User: The target is the DNA polymerase III chi subunit from Permianibacter, possibly a single domain of it: MTRVDFYQLEDDSPKATLQVSCQLVQKALAAHENVYCQVPDQRTAEQLDELLWSFHPDAFIPHQVLPSKAVLNTSVAIGVGPAPDTFHAVLINLGEEIPARFERFERVLELVPAAEEARLKARGRYSYYKQRGYQLHYHQLAARKT

The starting design is a 78-residue minibinder: NRRLLELKRRVSRLIASAMEEGGREGLLKQLEVSLGPSPDVAKLQDAIKALPKVDDPEEQLAQIQKAVAEVIAEIKAQ

Computed backbone of the complex, before any changes:
Amino acid sequence: MTRVDFYQLEDDSPKATLQVSCQLVQKALAAHENVYCQVPDQRTAEQLDELLWSFHPDAFIPHQVLPSKAVLNTSVAIGVGPAPDTFHAVLINLGEEIPARFERFERVLELVPAAEEARLKARGRYSYYKQRGYQLHYHQLAARKT
Amino acid sequence: NRRLLELKRRVSRLIASAMEEGGREGLLKQLEVSLGPSPDVAKLQDAIKALPKVDDPEEQLAQIQKAVAEVIAEIKAQ
């Protein structure tokens, strides 16, 4: 049964959310889990793409941005739409809606910026999962210094 | 540091292509053809050449990605 983890940031900058996403991707890959990053728009996809290459000098995290004409053979993918069928371990939600077909994943990671509007929308998603009996965990993250 | 970013990006694309067609030998050739000769490219080629031969394409891909990651870390430390 899908486990849902909420990560509440103290920072509402878009960069801070993307940096946490990169750390979660790296942690999931260390556990041999594939990762789909669902983003709200193409601009966010491009920003996450760039940051995955740059967020840590030693990191080499091969990934693909969808849609792509290339065969999907990386353990990490980024897209606006629903995850491809080959992804089933970790879904990172950077959007404000319940991810389509999230129940196919072992884990859903919900990222919540500090902004009040984002917190309110995330409370709606939290209630959605809770009412349906999903296992829920909540993490308060400290502000990042980089 | 933009140079290291572009190296990571381009090498990732070359690895993906080689896994579809050409394999390890195709990758070694394309690293020089696509990126040009350099000490960094030579380090990447040497690390990949040193890998054991394996039959499983997924294991081969994982070994190549790990070897490349280690070289990237070494380049940054310089």

Where do they meet?

Model: The site includes the target's helical residues Asp49, Glu50, Trp53 and Ser54, loop residues from His56 to His63, Gln64 in a strand, and further loop residues around Val71 and Asn73. The binder faces it with helices 1 and 4. All structures and outcomes here are model predictions, so experiments might show different binding effects.

User: What happens with binder Gln65 to His, in helix 4?

Model: The modelled interaction gets stronger. Both side chains rest against the target's Pro62, so the partner is unchanged, but a flat imidazole may fit the proline ring better than a flexible amide does. This mutant becomes the working design.

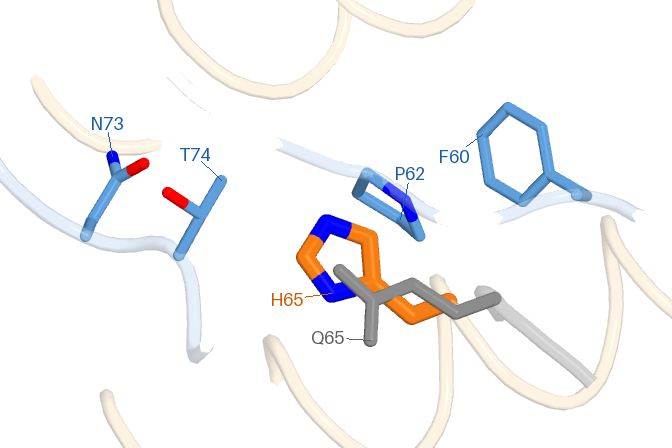
Gln65 to His near target Phe60, Pro62, Asn73 and Thr74, with the old side chain gray, the new one orange and target residues blue. Dashes in these pictures mark polar contacts in a single prediction; the description keeps to bonds found in a majority of the models.

User: What about Lys8 to Met together with Arg9 to Val, in helix 1?

Model: The pair is predicted to be severely damaging. Binder Lys8 hydrogen-bonds to the target backbone at Trp53, His56, Pro57 and Ala59, and lies against Trp53 and Phe60. Binder Arg9 forms a salt bridge with target Asp49 and also touches Trp53. The replacements offer neither charge nor side-chain hydrogen bonds, and the mutant cannot be placed reliably. This result alone cannot apportion the loss.

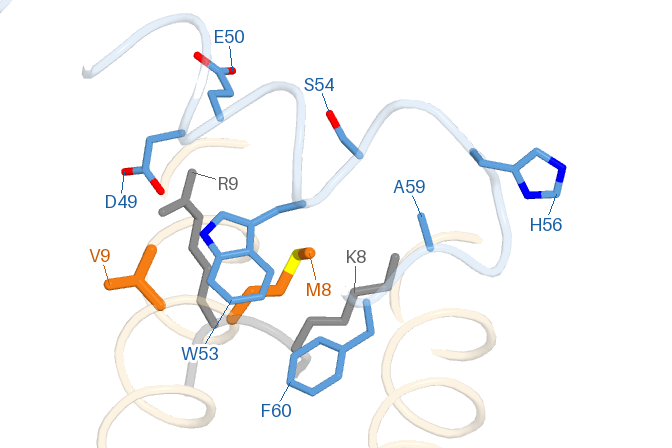
Lys8 to Met and Arg9 to Val, with target Asp49, Glu50, Trp53, Ser54 and Phe60.

User: And Leu61 to Asn, in helix 4?

Model: It underperforms in silico. Leucine leans on the target's Asn73, whereas asparagine hydrogen-bonds to that residue's backbone. The new bond apparently fails to make up for the lost nonpolar surface, so Leu61 stays.

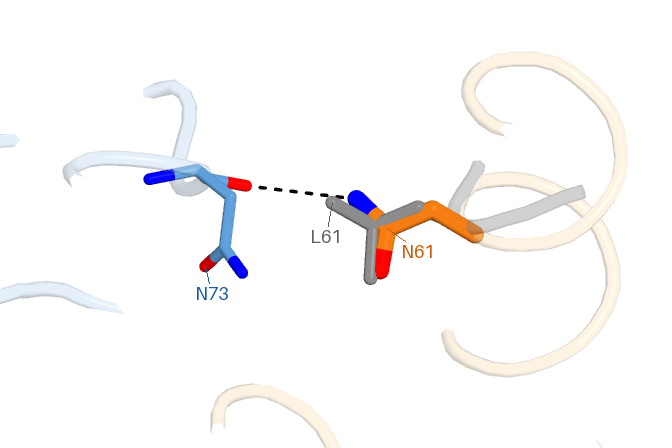
Leu61 to Asn beside target Asn73.

User: How does Lys8 to Val fare?

Model: The calculation strongly disfavors it, and no dependable binding arrangement emerges. Lysine's long chain can deliver a positive amine to the backbone carbonyls of the target loop. Short, nonpolar valine probably leaves those oxygens without a partner.

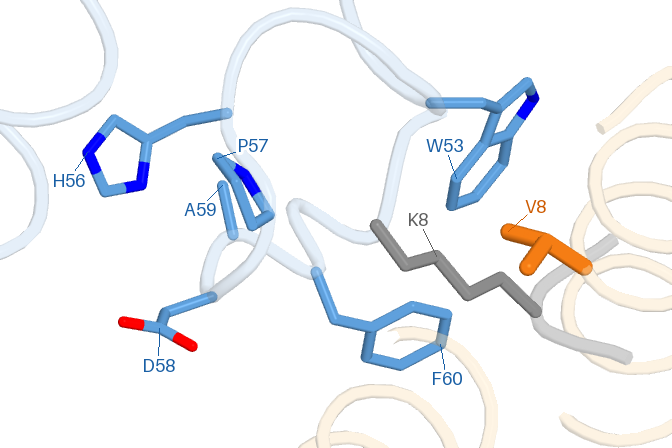
Lys8 to Val, with target Trp53 and His56 through Phe60.

User: What does Val68 to Gln do?

Model: The modelled interaction gets much weaker. Val68, in helix 4, sits against the target's Phe60, while the mutant has no trustworthy position on the target. A longer, polar side chain is plausibly a poor substitute for compact hydrocarbon beside that ring.

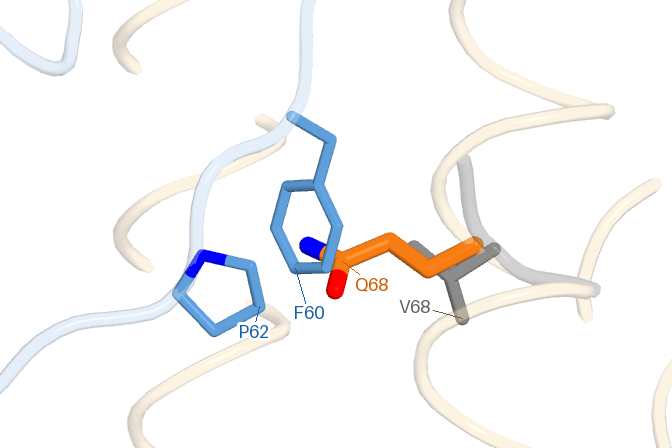
Val68 to Gln near target Phe60 and Pro62, with the mutant laid onto the earlier pose.

User: And Glu20 to Leu, in helix 1?

Model: This is predicted to be damaging. Glutamate both touches the target's Val71 and hydrogen-bonds to its backbone. Leucine keeps only the touch. The missing bond may matter, or leucine's branched bulk may fit poorly. The working design is unchanged.

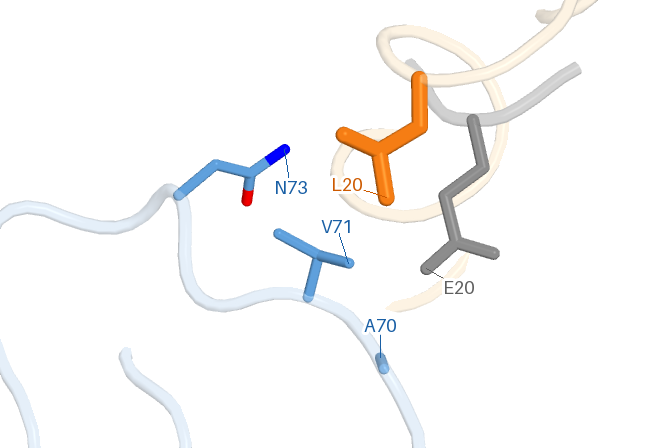
Glu20 to Leu, with target Ala70, Val71 and Asn73.

User: What about Ala73 to Asp on the binder?

Model: It underperforms badly in silico. This helix 4 alanine only grazes the target's Asp58, and with aspartate the model cannot settle on a complex. Repulsion between neighboring negative charges is a reasonable explanation.

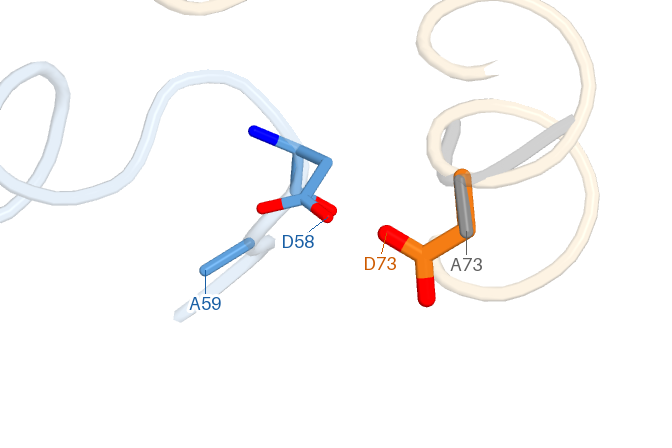
Ala73 to Asp near target Asp58 and Ala59, with the mutant laid onto the earlier pose.

User: What comes of Lys8 to Ser?

Model: The modelled interaction weakens sharply, and the binder's placement becomes uncertain. Serine can donate a hydrogen bond, but it is uncharged and probably too short to reach the target backbone or cover Trp53 and Phe60 as lysine does. Polarity alone seems insufficient.

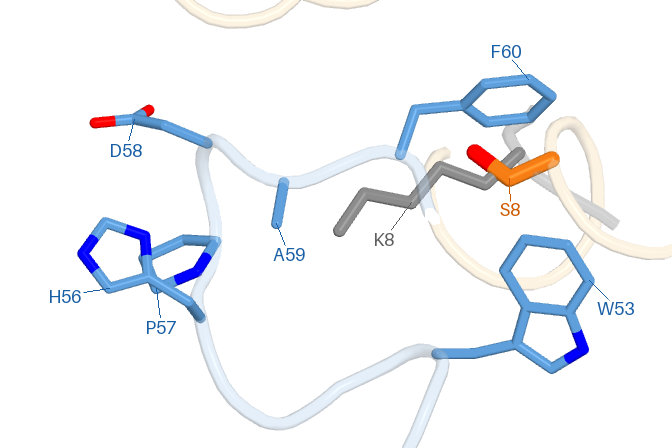
Lys8 to Ser, with target Trp53 and His56 through Phe60.

User: And Leu4 to Ala, early in helix 1?

Model: It is heavily disfavored by the calculation. Leucine merely brushes the target's Pro57, yet the alanine mutant yields no reliable complex. So light a contact does not explain so large an effect.

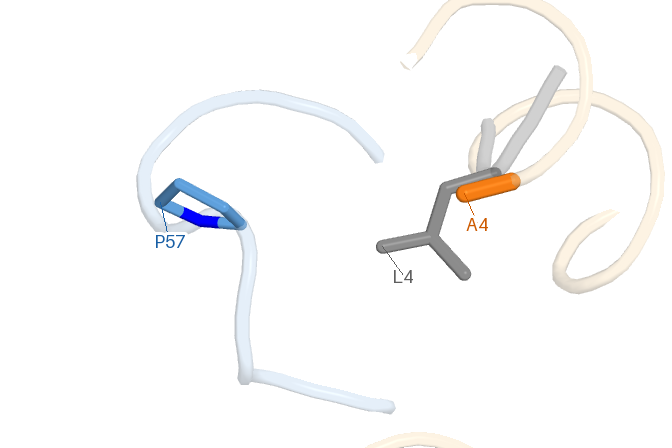
Leu4 to Ala beside target Pro57.

User: What if Ile15 and Ile72 both change to Tyr?

Model: That is predicted to be very damaging. Ile15, in helix 1, contacts the target's Phe60, and Ile72, in helix 4, contacts Asp58. With the tyrosines, no convincing arrangement is found. Large rings may crowd the interface or the binder's own interior, though either substitution could be responsible.

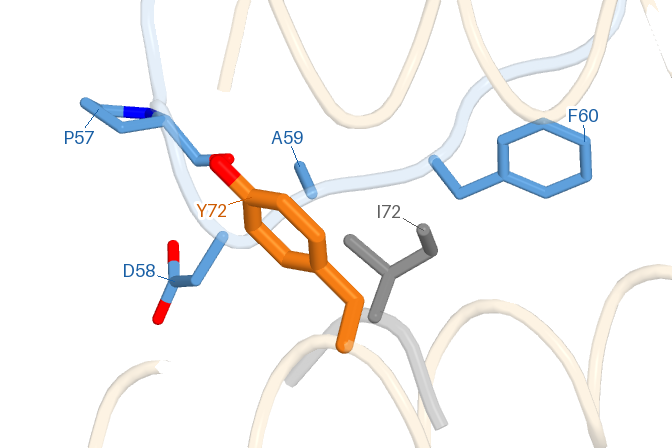
Ile72 to Tyr near target Pro57 through Phe60, with the mutant laid onto the earlier pose.

User: How about Ala16 to Val, in helix 1?

Model: This mutant outperforms the working design in silico. Alanine hardly reaches the target's Asn73. Valine nestles against both Gln64 and Asn73, and there is a backbone hydrogen bond to Asn73. The added methyl groups seem to fill spare room. Val16 is carried forward alongside His65.

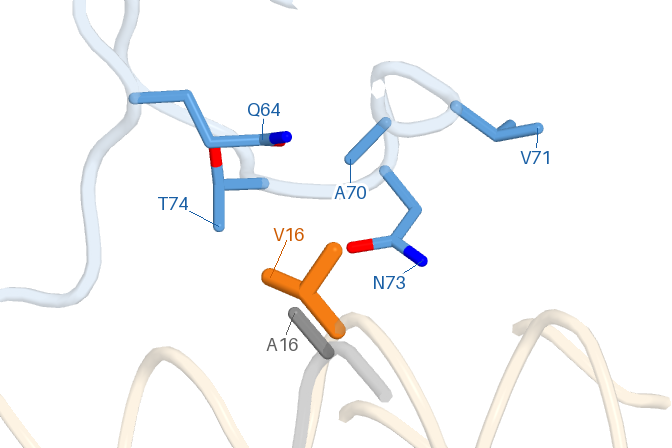
Ala16 to Val, with target Gln64, Ala70, Val71, Asn73 and Thr74.

User: What happens with Leu4 to Phe?

Model: The modelled interaction gets far weaker. Leucine's glancing contact with target Pro57 gives way to a complex the model cannot define. Since both a smaller and a larger side chain fare poorly, leucine's particular shape may matter, although the contacts do not show why.

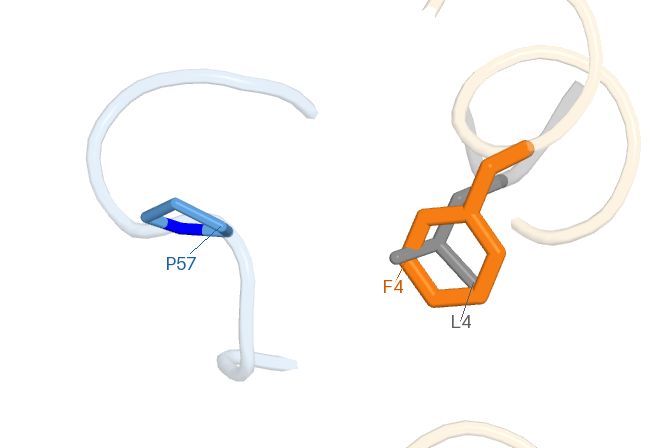
Leu4 to Phe beside target Pro57.

User: And Leu5 to Val combined with Glu20 to Ala?

Model: The combination is predicted to be advantageous. In helix 1, Val5 retains leucine's contacts with the target's Trp53 and Ser54. Ala20 still touches target Val71 but gives up glutamate's hydrogen bond, so that bond is dispensable in this combination. Smaller side chains may let the helix sit more comfortably, but neither substitution can be credited alone. Both join the working design.

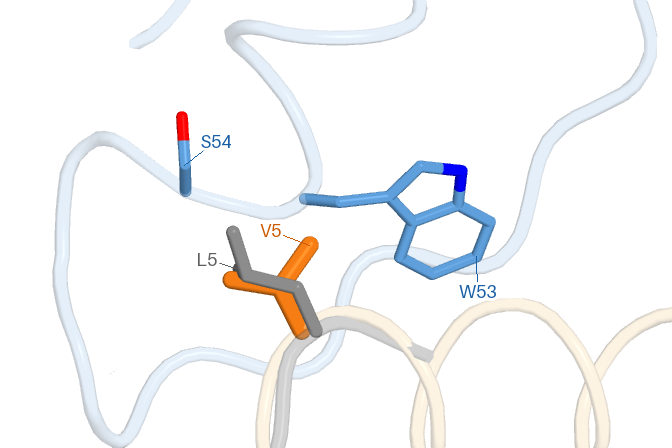
Leu5 to Val, with target Trp53 and Ser54.

User: What does Lys8 to Met do by itself?

Model: It is strongly disfavored by the calculation, again with no credible placement. Methionine approaches lysine in length and could in principle lie along the target's Trp53 and Phe60, but it lacks the amine that bonds to the backbone. As with valine and serine, the likely problem is the absence of a charged donor at the right distance.

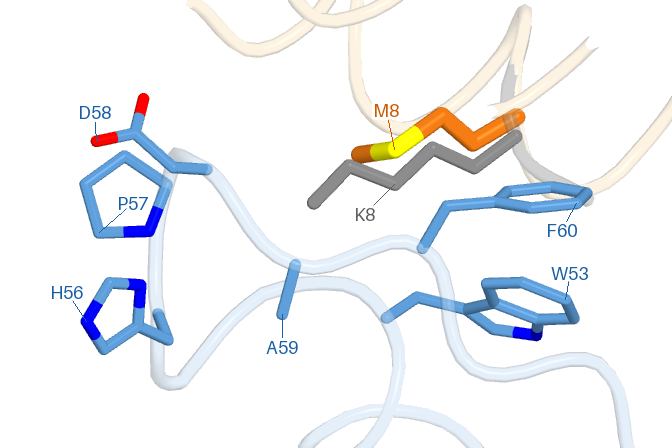
Lys8 to Met, with target Trp53 and His56 through Phe60.

User: And Val68 to Tyr?

Model: This underperforms by a wide margin in silico. Valine fits against target Phe60, whereas the tyrosine mutant has no well-defined docking position. Aromatic rings can stack, but this spot probably lacks room for one. Like glutamine, tyrosine is longer and more polar than valine.

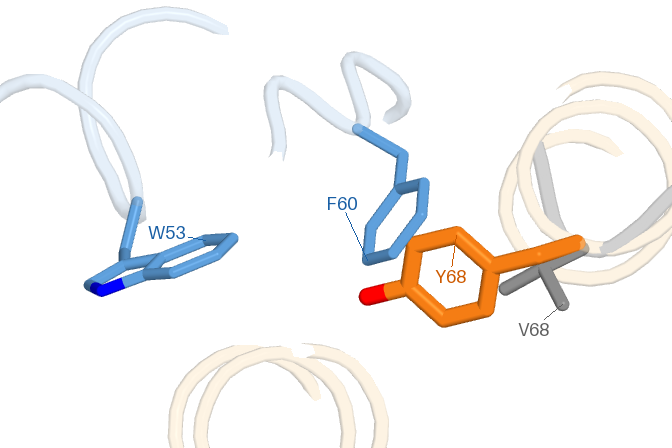
Val68 to Tyr near target Trp53 and Phe60, with the mutant laid onto the earlier pose.

User: What about Arg9 to Leu with Val68 to Asp?

Model: The modelled interaction gets much weaker, and the binder shifts. Leu9 touches target Ser54 where arginine lay on Trp53, and Asp68 has no lasting contact to replace valine's with Phe60. Binder Val5 leaves Trp53 and Ser54, and Lys8 loses its hydrogen bond to Trp53. Binder Arg13 and Val16 now meet Trp53, and Val16 also meets Pro62, evidently without compensating. A charge beside Phe60 is a plausible cause, but the two substitutions cannot be separated.

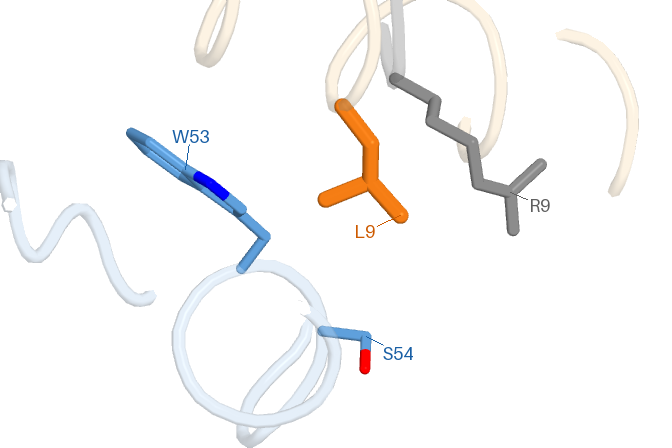
Arg9 to Leu near target Trp53 and Ser54, with the old binder laid onto the new pose.

User: How does Leu61 to His fare?

Model: It is predicted to be highly damaging. Leucine only skims target Asn73 in the working design. Histidine presses against it and hydrogen-bonds to its backbone, and binder Ile15 gains contact with target Phe60. These gains do not explain the outcome. Since asparagine also loses despite a new bond, nonpolar leucine may be supporting the binder's own structure.

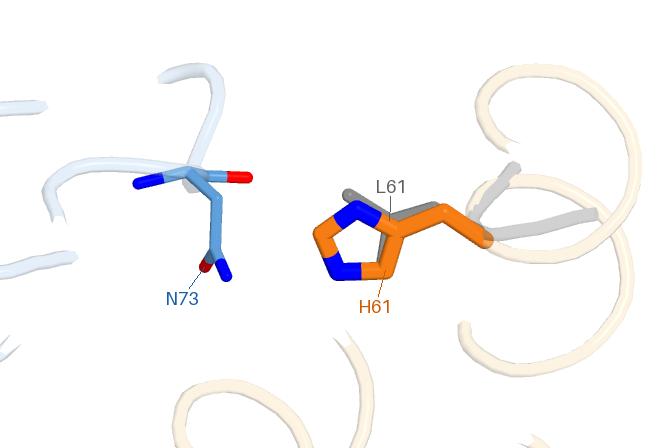
Leu61 to His beside target Asn73.

User: And Lys76 to Ala, in helix 4?

Model: The calculation favors it. Alanine keeps lysine's contacts with the target's Pro57 and Asp58. Elsewhere, binder Leu4 now rests on Pro57, and binder Arg9 forms a salt bridge with target Glu50. Lysine has no salt bridge with Asp58 to lose, and removing its long chain may let the binder seat better. Ala76 enters the working design.

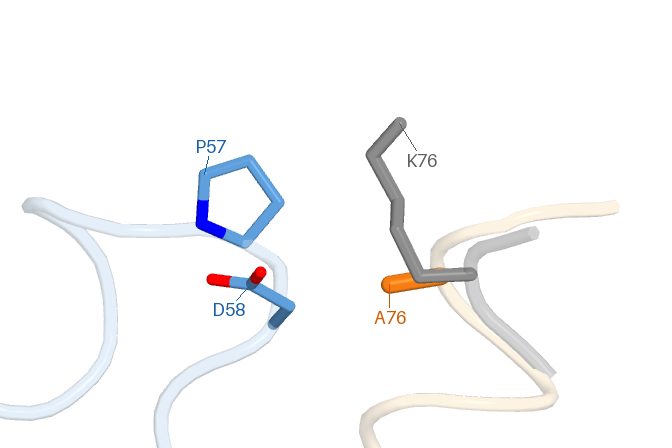
Lys76 to Ala, with target Pro57 and Asp58.

User: What about Lys8 to Ile together with Ile72 to Val?

Model: The pair underperforms severely in silico, leaving the complex unresolved. Isoleucine cannot reproduce Lys8's hydrogen bonds to the target backbone, and valine shortens a side chain that now contacts target Phe60. The other Lys8 mutants suggest that losing lysine is enough to explain this, so the effect of Val72 remains unknown.

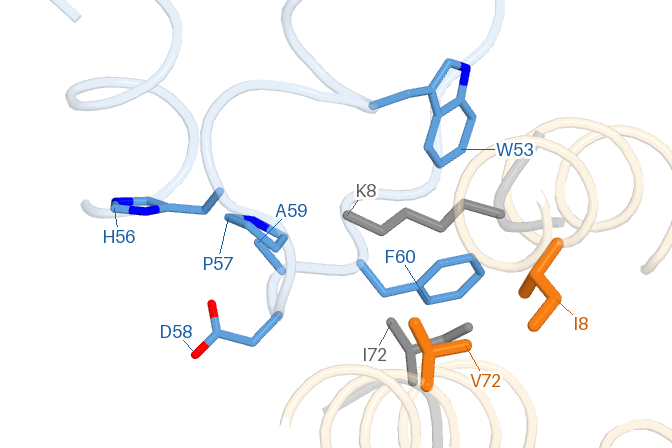
Lys8 to Ile and Ile72 to Val near target Trp53 and His56 through Phe60, with the mutant laid onto the earlier pose.

User: Which design comes out best overall?

Model: The one carrying Leu5 to Val, Ala16 to Val, Glu20 to Ala, Gln65 to His and Lys76 to Ala. Its modelled interaction is far stronger than the starting design's, and its interface is predicted with confidence.

Its sequence is: NRRLVELKRRVSRLIVSAMAEGGREGLLKQLEVSLGPSPDVAKLQDAIKALPKVDDPEEQLAQIHKAVAEVIAEIAAQ

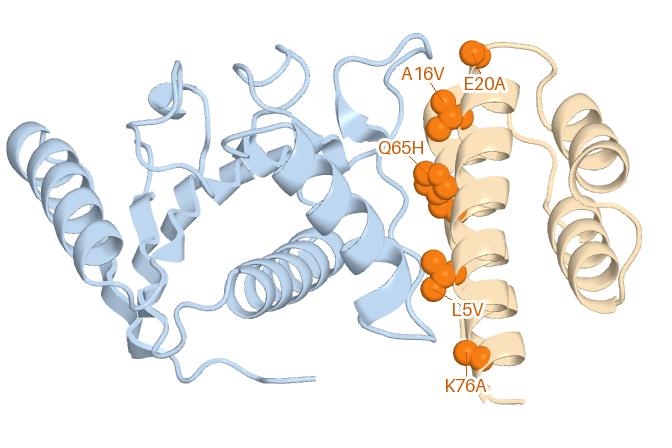
The final complex, with the target pale blue, the binder pale orange and side chains that differ from the start as orange spheres.

User: So what does this target want from a binder?

Model: The predictions favor an interface built around the target's Trp53, Phe60 and the loop between them. Binder Lys8 is central, apparently because it combines a long chain against both rings with an amine that reaches the backbone. Ser12 also touches both rings, and Arg9 lies on Trp53 while pairing with target Asp49 and Glu50, though neither is varied alone. On helix 4, nonpolar Val68, Ala69 and Ile72 meet Phe60, with position 68 favoring a compact hydrocarbon side chain.

Around that center, the calculation prefers binder His65 against target Pro62, Val16 by Gln64 and Asn73, and a small Ala76 by Pro57 and Asp58. Val5 at Trp53 and Ser54 and Ala20 at Val71 are favored as a pair. Leucine remains preferred at binder positions 4 and 61, despite its modest contacts.

The predictions argue against replacing Lys8, putting bulky or polar groups at position 68, introducing tyrosines at 15 and 72 together, or placing an acid at binder position 73 near target Asp58. They also disfavor trading Leu61 for a polar residue, even one that adds a hydrogen bond.